Nanobody design against a YCII-related domain-containing protein

Target, a YCII-related domain-containing protein from Actinomycetota: MAQYLLSVWHDEDYSNAFETTPPEVIERLHAQVGALNADMEKKGAWVFGGGLVPASSATVVRPGTDGDVSITDGPYAEAKEMMGGFWVIEAPDLDSALEWTRRAALACEGAVELRPFQDG

Starting nanobody, numbered sequentially along its chain: EVQLVESGGGLVQPGGSLRLSCTTSTSLFRLFLMGWYRQAPGKQRELVASISISGRTNYADSMKGRFTISRDNARNTVFLEMNNLTTEDTAVYYCNAKEATLYFPGPEYWGQGTQVTVSS

This is the structural model for those sequences.
Amino acid sequence: MAQYLLSVWHDEDYSNAFETTPPEVIERLHAQVGALNADMEKKGAWVFGGGLVPASSATVVRPGTDGDVSITDGPYAEAKEMMGGFWVIEAPDLDSALEWTRRAALACEGAVELRPFQDG
Amino acid sequence: EVQLVESGGGLVQPGGSLRLSCTTSTSLFRLFLMGWYRQAPGKQRELVASISISGRTNYADSMKGRFTISRDNARNTVFLEMNNLTTEDTAVYYCNAKEATLYFPGPEYWGQGTQVTVSS
């Protein structure tokens, strides 16, 4: 069994997406993702995961000199797409993880990236 | 954990008005969908009103424009202004908070409630 990161992304014009998306669409997404999460748990694929609050709530910390840091509110400035949520799953191989990823993309109605974890 | 504390309930005569308040323990209040629910004796809990992070409001049809929900992000507080009260409005009123997440169903928080009694 290997571990994989699945992450859902929305483009930069998705700012305040929660506020601009009709409530019935949000309810549909939550129901679809909830059902997927329950199935991952039932089949032993779920490790952890969750939704992220809007990127406007992010903070970037950068190293400075002599152990100092700089702290900037908001998302990483060069990002054109924002992570909206993620899963860490266990799967026996990449093909199995990709099938979970296909289902995640359909449930989110959005792009989902699959990334294998490195071996420890 | 988020804690919600309601206040402003009490005894009022028919035709009277009350203003309920709900204060949250989180500095992230601006990221919550806030709502008021009520439960009369022997009845199921029902939605009264909700307000989004941008201030968009939604009301149950039965409120007929008598109730107004509002929020004050600087004070981490949501309000319910109730006018022209009748004995049918007698209930425990509960504050509700949900994190604003687009894809994942998020945690939901409830206050302990405040009693509103409308009688002559």
């Amino acid at each position: 069994m290997a571990q994989y990161l699945l992450s859902v992304w929305h483009d930069e014009d998705y700012s305040n997406a929660f506020e601009t998306t009709p409530p019935e669409v949000i309810e549909r997404l939550h129901a679809q993702v909830g059902a997927l999460n329950a199935d991952m748990e039932k089949k032993g694929a779920w490790v952890f995961g969750g939704g992220l609050v809007p990127a406007s709530s992010a903070t970037v910390v950068r190293p400075g000199t002599d152990g100092d840091v700089s702290i900037t509110d908001g998302p990483y400035a060069e990002a054109k797409e924002m992570m909206g949520g993620f899963w860490v799953i266990e799967a026996p191989d990449l093909d199995s993880a990709l099938e979970w990823t296909r289902r995640a993309a359909l449930a989110c109605e959005g792009a989902v990236e699959l990334r294998p974890f490195q071996d420890g | 954990e988020v804690q919600l504390v309601e206040s402003g309930g009490g005894l009022v005569q028919p035709g009277g008005s009350l203003r309920l308040s709900c204060t949250t323990s989180t500095s992230l209040f601006r990221l919550f969908l806030m709502g008021w629910y009520r439960q009369a004796p022997g009845k199921q809990r029902e939605l009264v009103a909700s307000i989004s992070i941008s201030g968009r409001t939604n009301y149950a049809d039965s409120m007929k424009g008598r109730f107004t929900i509002s929020r004050d992000n600087a004070r981490n507080t949501v309000f319910l202004e109730m006018n022209n009260l009748t004995t049918e409005d007698t209930a425990v009123y509960y504050c509700n908070a949900k994190e604003a997440t687009l894809y994942f169903p998020g945690p939901e928080y409830w206050g302990q409630g405040t009693q509103v009694t409308v009688s002559s």

Every structure and outcome here is a computer prediction, and none is a laboratory measurement.

Design 1. Phe104Tyr + Pro105Glu alters the binder's CDR3. Phe104 lies against the target's Val33, Gly50, Gly51, Gly85 and Trp87, and Pro105 touches its His30 and Val33. The design comes out behind its parent, the starting nanobody, in the prediction. No reliable pose emerges, perhaps because a hydroxyl and a charge suit this largely nonpolar patch poorly.

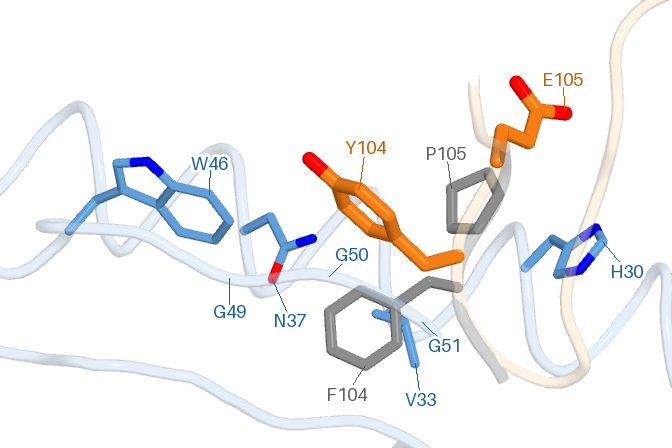
Phe104Tyr + Pro105Glu near target His30, Val33 and Gly50, with old side chains gray, new ones orange and target residues blue. In every panel, a dashed line is a polar contact in that particular model; a bond that most other predictions lack is treated as absent in the text.

Design 2. In Arg56Tyr + Thr101Gln + Leu102Phe + Tyr103Lys, CDR2's Arg56 starts out hydrogen-bonded to the backbone of target Glu19. Thr101 and Leu102 bond through their backbones to target His30, while Tyr103 sits among the target's Val8, His10, Leu29, Gly84 and Cys108. Predicted binding is weaker. The placement becomes uncertain; burying lysine's charge is one possible cause.

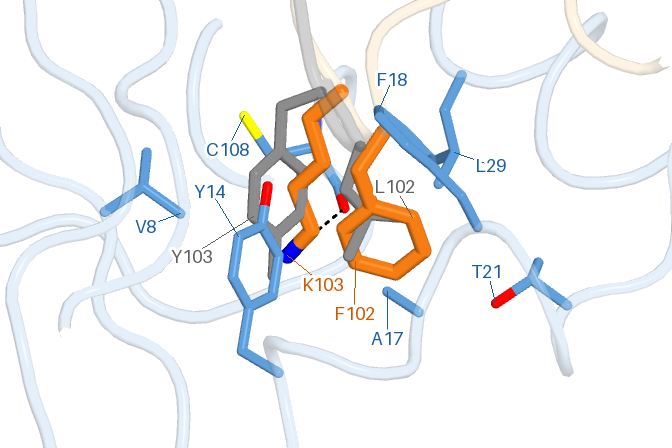
Tyr103Lys and Leu102Phe with target Val8, Phe18, Leu29 and Cys108.

Design 3. Leu31Ile + Ser52Asn + Ser54Ile + Phe104Thr changes CDR1's contact with target Val53, two CDR2 serines bonded to target Glu19, and the ring beside target Trp87. It underperforms in silico, without a dependable pose. Threonine probably cannot fill the ring's space, though the other substitutions may contribute.

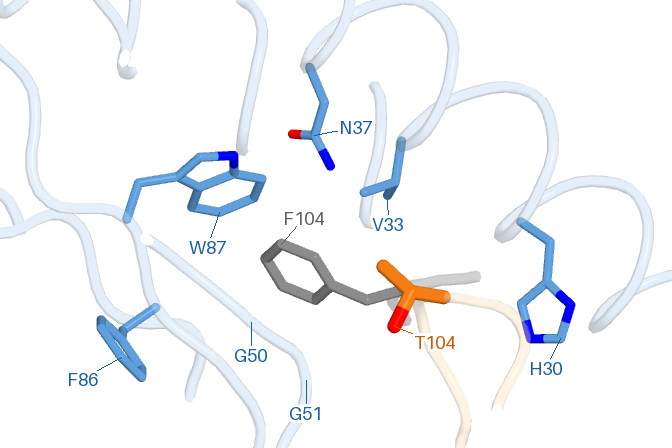
Phe104Thr with target His30, Val33 and Trp87.

Design 4. Ser54Arg + Tyr103Arg replaces a serine bonded to target Glu19 and the tyrosine beside target Val8 and Leu29. The result is inferior by the score. No binding arrangement is clear, and long, charged arginines may fit badly at either site.

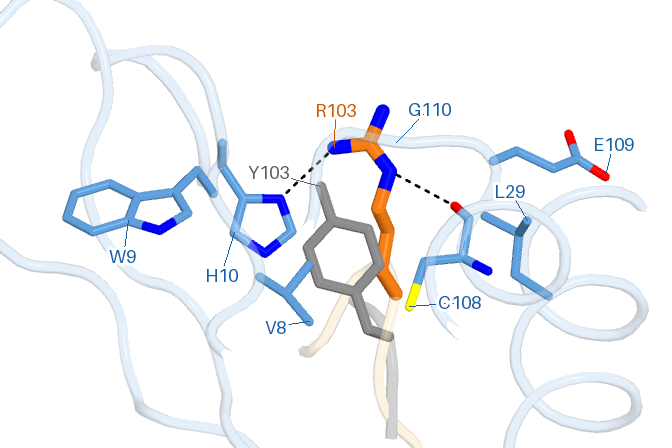
Tyr103Arg with target Val8, His10, Leu29 and Cys108.

Design 5. Ser52Asp + Ser54Thr + Thr101Arg + Tyr103His revisits the serines at target Glu19, the threonine at target His30 and the tyrosine near target Cys108. This design comes out behind in the prediction. Its pose is unresolved, and repulsion between Asp52 and target Glu19 is one plausible factor.

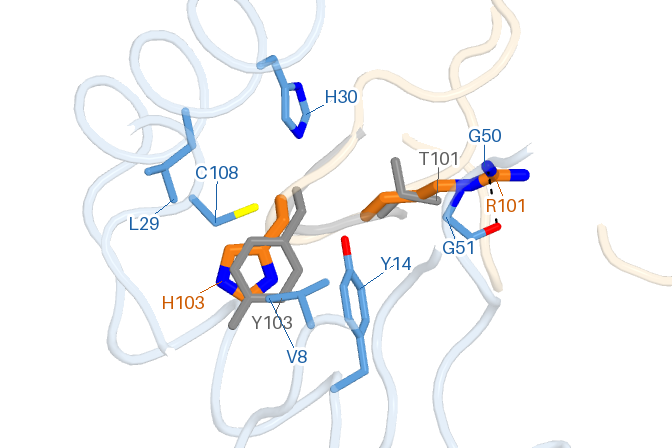
Tyr103His and Thr101Arg with target Val8, Leu29, His30 and Cys108.

Design 6. Arg56Gln + Thr101Phe + Leu102Ser + Tyr103Gln changes the residues of design 2, which meet the target's Glu19, His30, Leu29 and Val8, among others. Predicted binding is far stronger, and this becomes the parent. Phe101 reaches target Leu52, Val53 and Pro54, while Ser102 keeps the backbone bond to target His30. Gln103 touches target Phe18 and Leu29 and hydrogen-bonds to the backbone of Cys108. Gln56 meets target Pro22, and the binder's Leu33 and Ser52 gain contact with target Pro23. Added nonpolar contact and a well-placed neutral amide likely help, but no substitution can take sole credit.

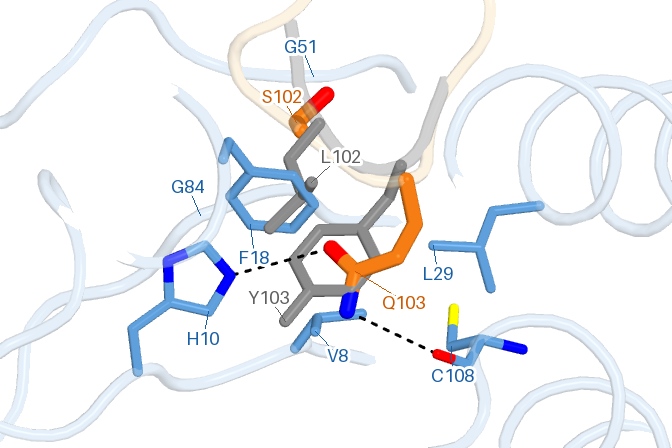
Tyr103Gln and Leu102Ser with target Phe18, Leu29 and Cys108.

Design 7. Ser52Gly + Lys98Asn + Phe101Tyr + Pro105Ile touches several sites. Ser52 rests against target Pro23, Lys98 forms a salt bridge with target Glu27, Phe101 covers target Leu52 to Pro54, and Pro105 meets target Val33. The design falls far behind the new parent in the prediction. It has no trustworthy pose, possibly through losing both the charge pair and proline's stiffening of the loop.

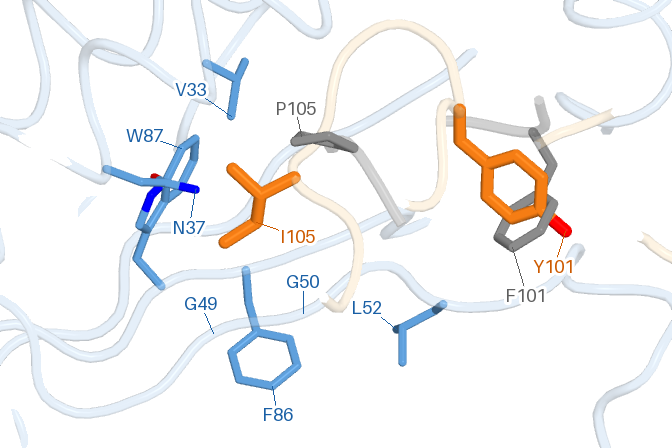
Phe101Tyr and Pro105Ile with target Val33, Leu52 and Trp87.

Design 8. Leu33Asn + Ala100Val alters two residues facing a target helix: Leu33 touches its Pro23, Ile26 and Glu27, and Ala100 its Ile26. By the score, the design is greatly inferior. Asn33 holds no stable contact, Val100 meets target His30 instead, and CDR2 loses contacts with target Glu19, Thr20 and Pro23. Lost nonpolar contact or added bulk may unseat the binder.

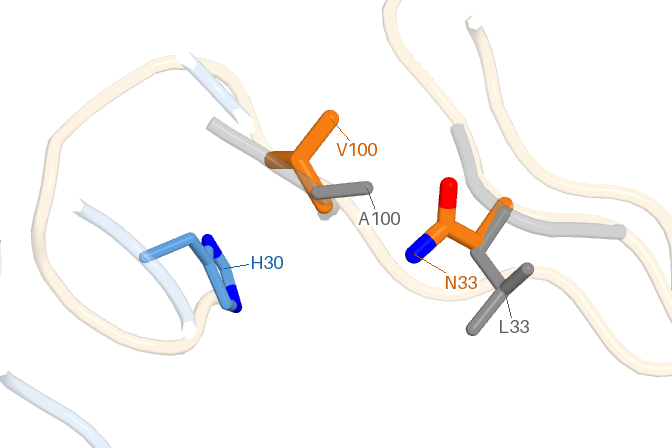
Ala100Val and Leu33Asn near target His30, with the old binder laid onto the new pose.

Design 9. In Ser50Trp + Phe104Ser, the outgoing serine only grazes target Pro23, while the phenylalanine nestles among target Val8, Val33, Phe86, Trp87 and nearby glycines. Predicted binding is much weaker, and no convincing complex forms. Serine likely leaves the pocket empty, and tryptophan may crowd the helix.

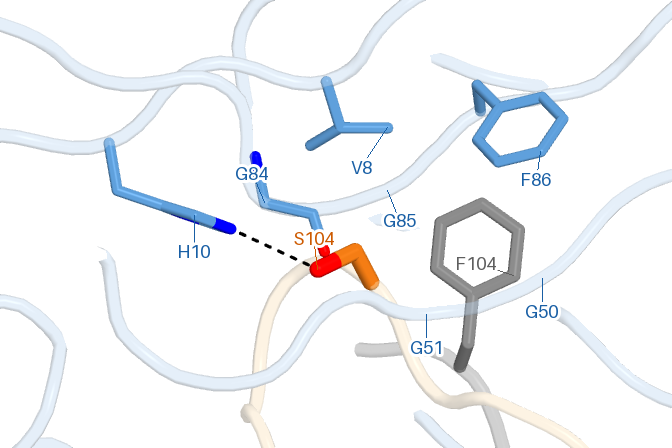
Phe104Ser with target Val8, Gly50, Gly85 and Phe86.

Design 10. Ser50Ala + Ser54Thr + Asn58Ser + Phe101Leu changes Ser50 and Asn58 near target Pro23, Ser54 at target Glu19 and Thr20, and the ring on target Leu52 to Pro54. It underperforms in silico. Thr54 still bonds to target Glu19 and Ser58 gains a hydrogen bond to target Glu24, but Leu101 merely brushes target Phe18. Leaving the ring's patch uncovered probably outweighs the new bond.

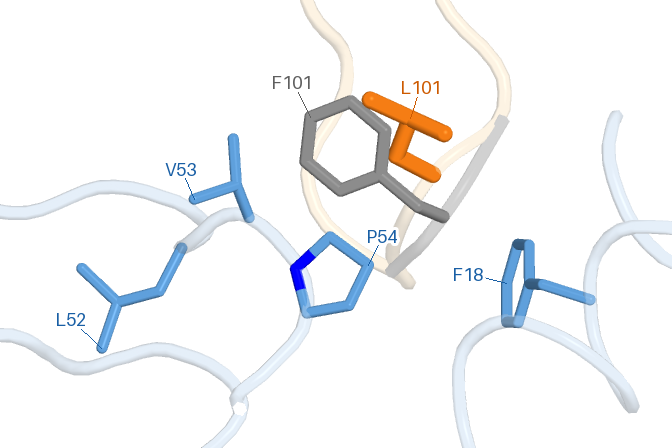
Phe101Leu with target Phe18, Leu52, Val53 and Pro54.

Design 11. Phe101Tyr + Ser102Val modifies that same ring and the serine whose backbone bonds to target His30. The prediction puts it far behind, with no settled pose. Tyr101 also appears in design 7, so its hydroxyl may be unwelcome, although branched valine could disturb the loop too.

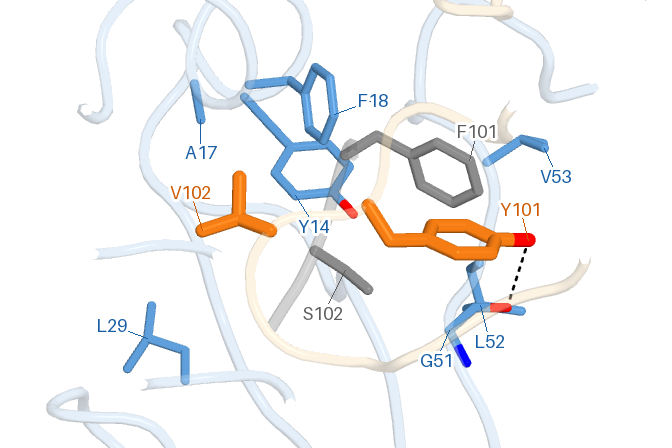
Phe101Tyr and Ser102Val with target Phe18, Leu29, Leu52 and Val53.

Design 12. Leu33Thr + Phe101Ile + Ser102Leu + Gln103Tyr restores the starting residues at 102 and 103. The outgoing residues contact, respectively, the target's Pro23 helix, Leu52 to Pro54, His30 and Cys108. Predicted binding is weaker. The pose shifts, Leu102 and Tyr103 regain their early contacts, and CDR2 rearranges around target Glu19. Thr33 leaves the helix and Ile101 meets target Gly51 and His30 instead of the ring's patch, losses that may explain the decline.

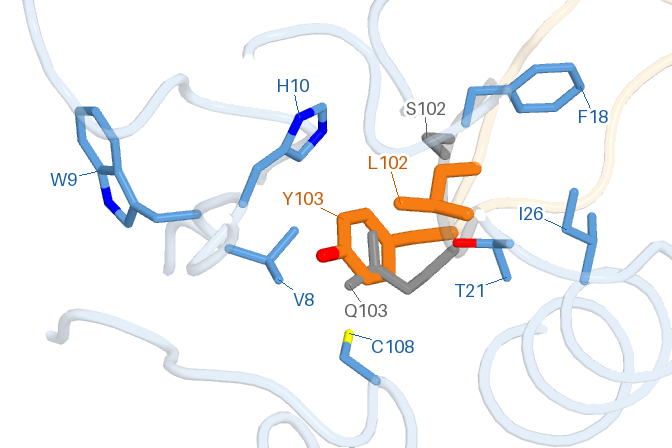
Gln103Tyr and Ser102Leu with target Val8, His10, Phe18 and Cys108.

Design 13. Ile51Tyr + Phe104Pro replaces an isoleucine that scarcely reaches target Pro23 and the ring in the Trp87 pocket of the target. It underperforms heavily in silico. Tyr51 makes no lasting contact. Pro104 still touches target Val8, Val33, Gly85 and Trp87, but loses Gly50, Gly51, Phe86 and the backbone bond to His30, probably because it is small and lacks an amide hydrogen. The binder's Ser50 and Asn58 now bond to target Glu27, while Lys98 loses its salt bridge.

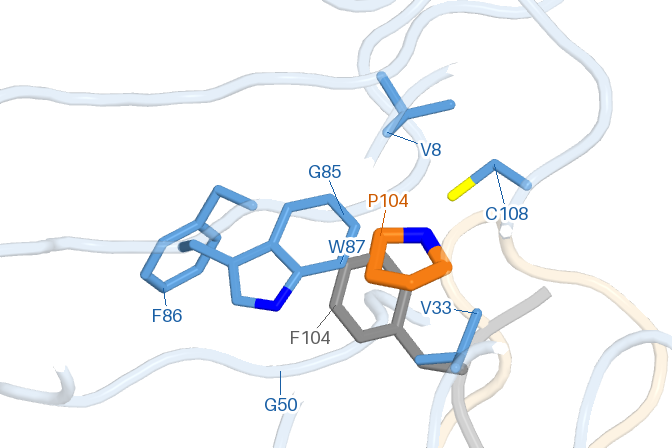
Phe104Pro with target Val8, Val33, Gly85 and Trp87.

Design 14. Ser102Gly + Phe104Leu changes two residues whose backbones bond to target His30, the second also filling the pocket. The design is far inferior by the score and cannot be placed reliably. Leucine may be a poor stand-in for a flat ring, or glycine may loosen the loop.

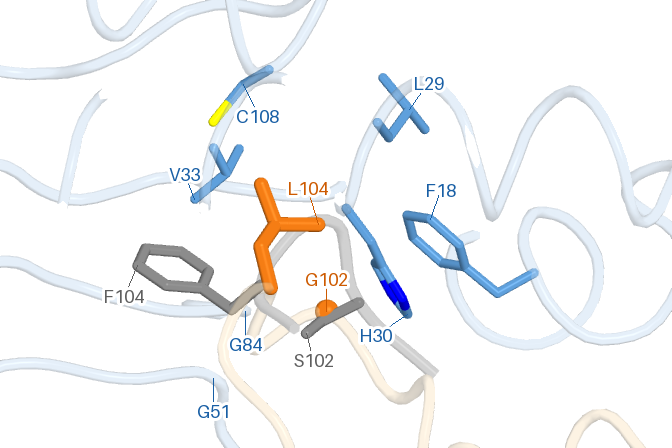
Phe104Leu and Ser102Gly laid onto the parent's pose, with target Leu29, His30, Val33 and Gly51.

Design 15. Ser50Glu + Ser54Ala replaces the serine skimming target Pro23 and the one that touches target Thr20 and bonds to the backbone of Glu19. It comes out ahead in the prediction and becomes the parent. Glu50 lies against target Pro23 and Glu27. Ala54 keeps the backbone-to-backbone bond and contacts target Glu19 and Thr20, so the hydroxyl seems dispensable. Closer packing may help, but the contacts do not explain why Glu50 is tolerated beside a like charge.

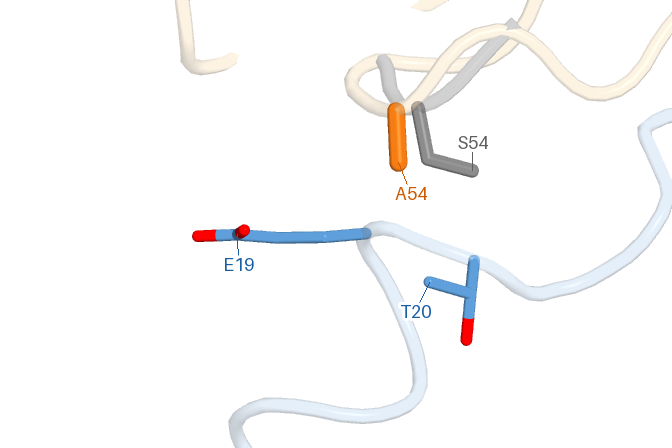
Ser54Ala with target Glu19 and Thr20.

Design 16. Asn58Ile + Phe104Ser alters a contact with target Pro23 and the ring among target Val8, Val33 and Trp87. Predicted binding is far weaker, with no credible pose. Design 9 shares Ser104, which suggests the emptied pocket as a common cause.

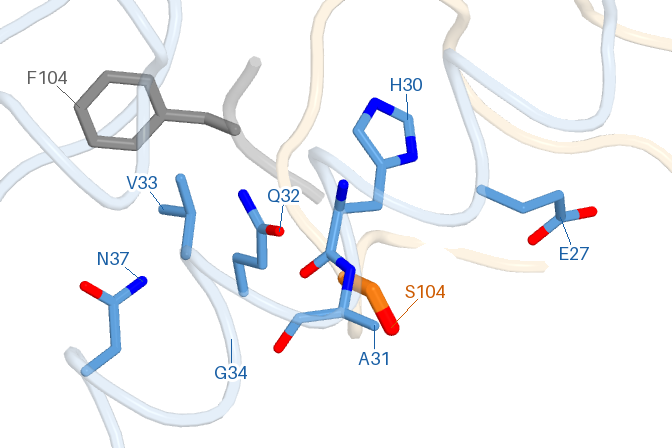
Phe104Ser laid onto the parent's pose, with target His30, Val33, Gly34 and Asn37.

Design 15 is the best overall, far ahead of the start in the prediction, with an interface modelled at moderate confidence. It carries Ser50Glu + Ser54Ala + Arg56Gln + Thr101Phe + Leu102Ser + Tyr103Gln.

Final sequence: EVQLVESGGGLVQPGGSLRLSCTTSTSLFRLFLMGWYRQAPGKQRELVAEISIAGQTNYADSMKGRFTISRDNARNTVFLEMNNLTTEDTAVYYCNAKEAFSQFPGPEYWGQGTQVTVSS

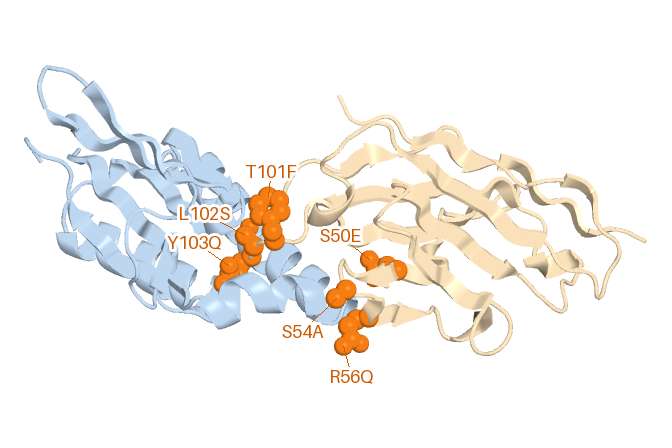
The final complex, with the target pale blue, the binder pale orange and side chains that differ from the start as orange spheres.

The predictions favor a CDR3 anchored by two phenylalanines: Phe104 in the target pocket around Val8, Val33 and Trp87, and Phe101 across target Leu52 to Pro54. Every design replacing either falls behind, though always alongside other substitutions. Between them, they favor small Ser102, its backbone bonded to target His30, and neutral, polar Gln103, which in the final model bonds to target Tyr14 and Cys108.

Along the target's helices, the favored design has nonpolar Leu33 at Pro23, small Ala100 at Ile26, positive Lys98 paired with Glu27 and rigid Pro105 against His30 and Val33. In CDR2, small Ala54 holds target Glu19 through its backbone, and Glu50 is accommodated near target Pro23. On this evidence, avoid shrinking either ring or adding a hydroxyl to it, putting a basic side chain at 103, adding bulk at 54, or making 33 polar.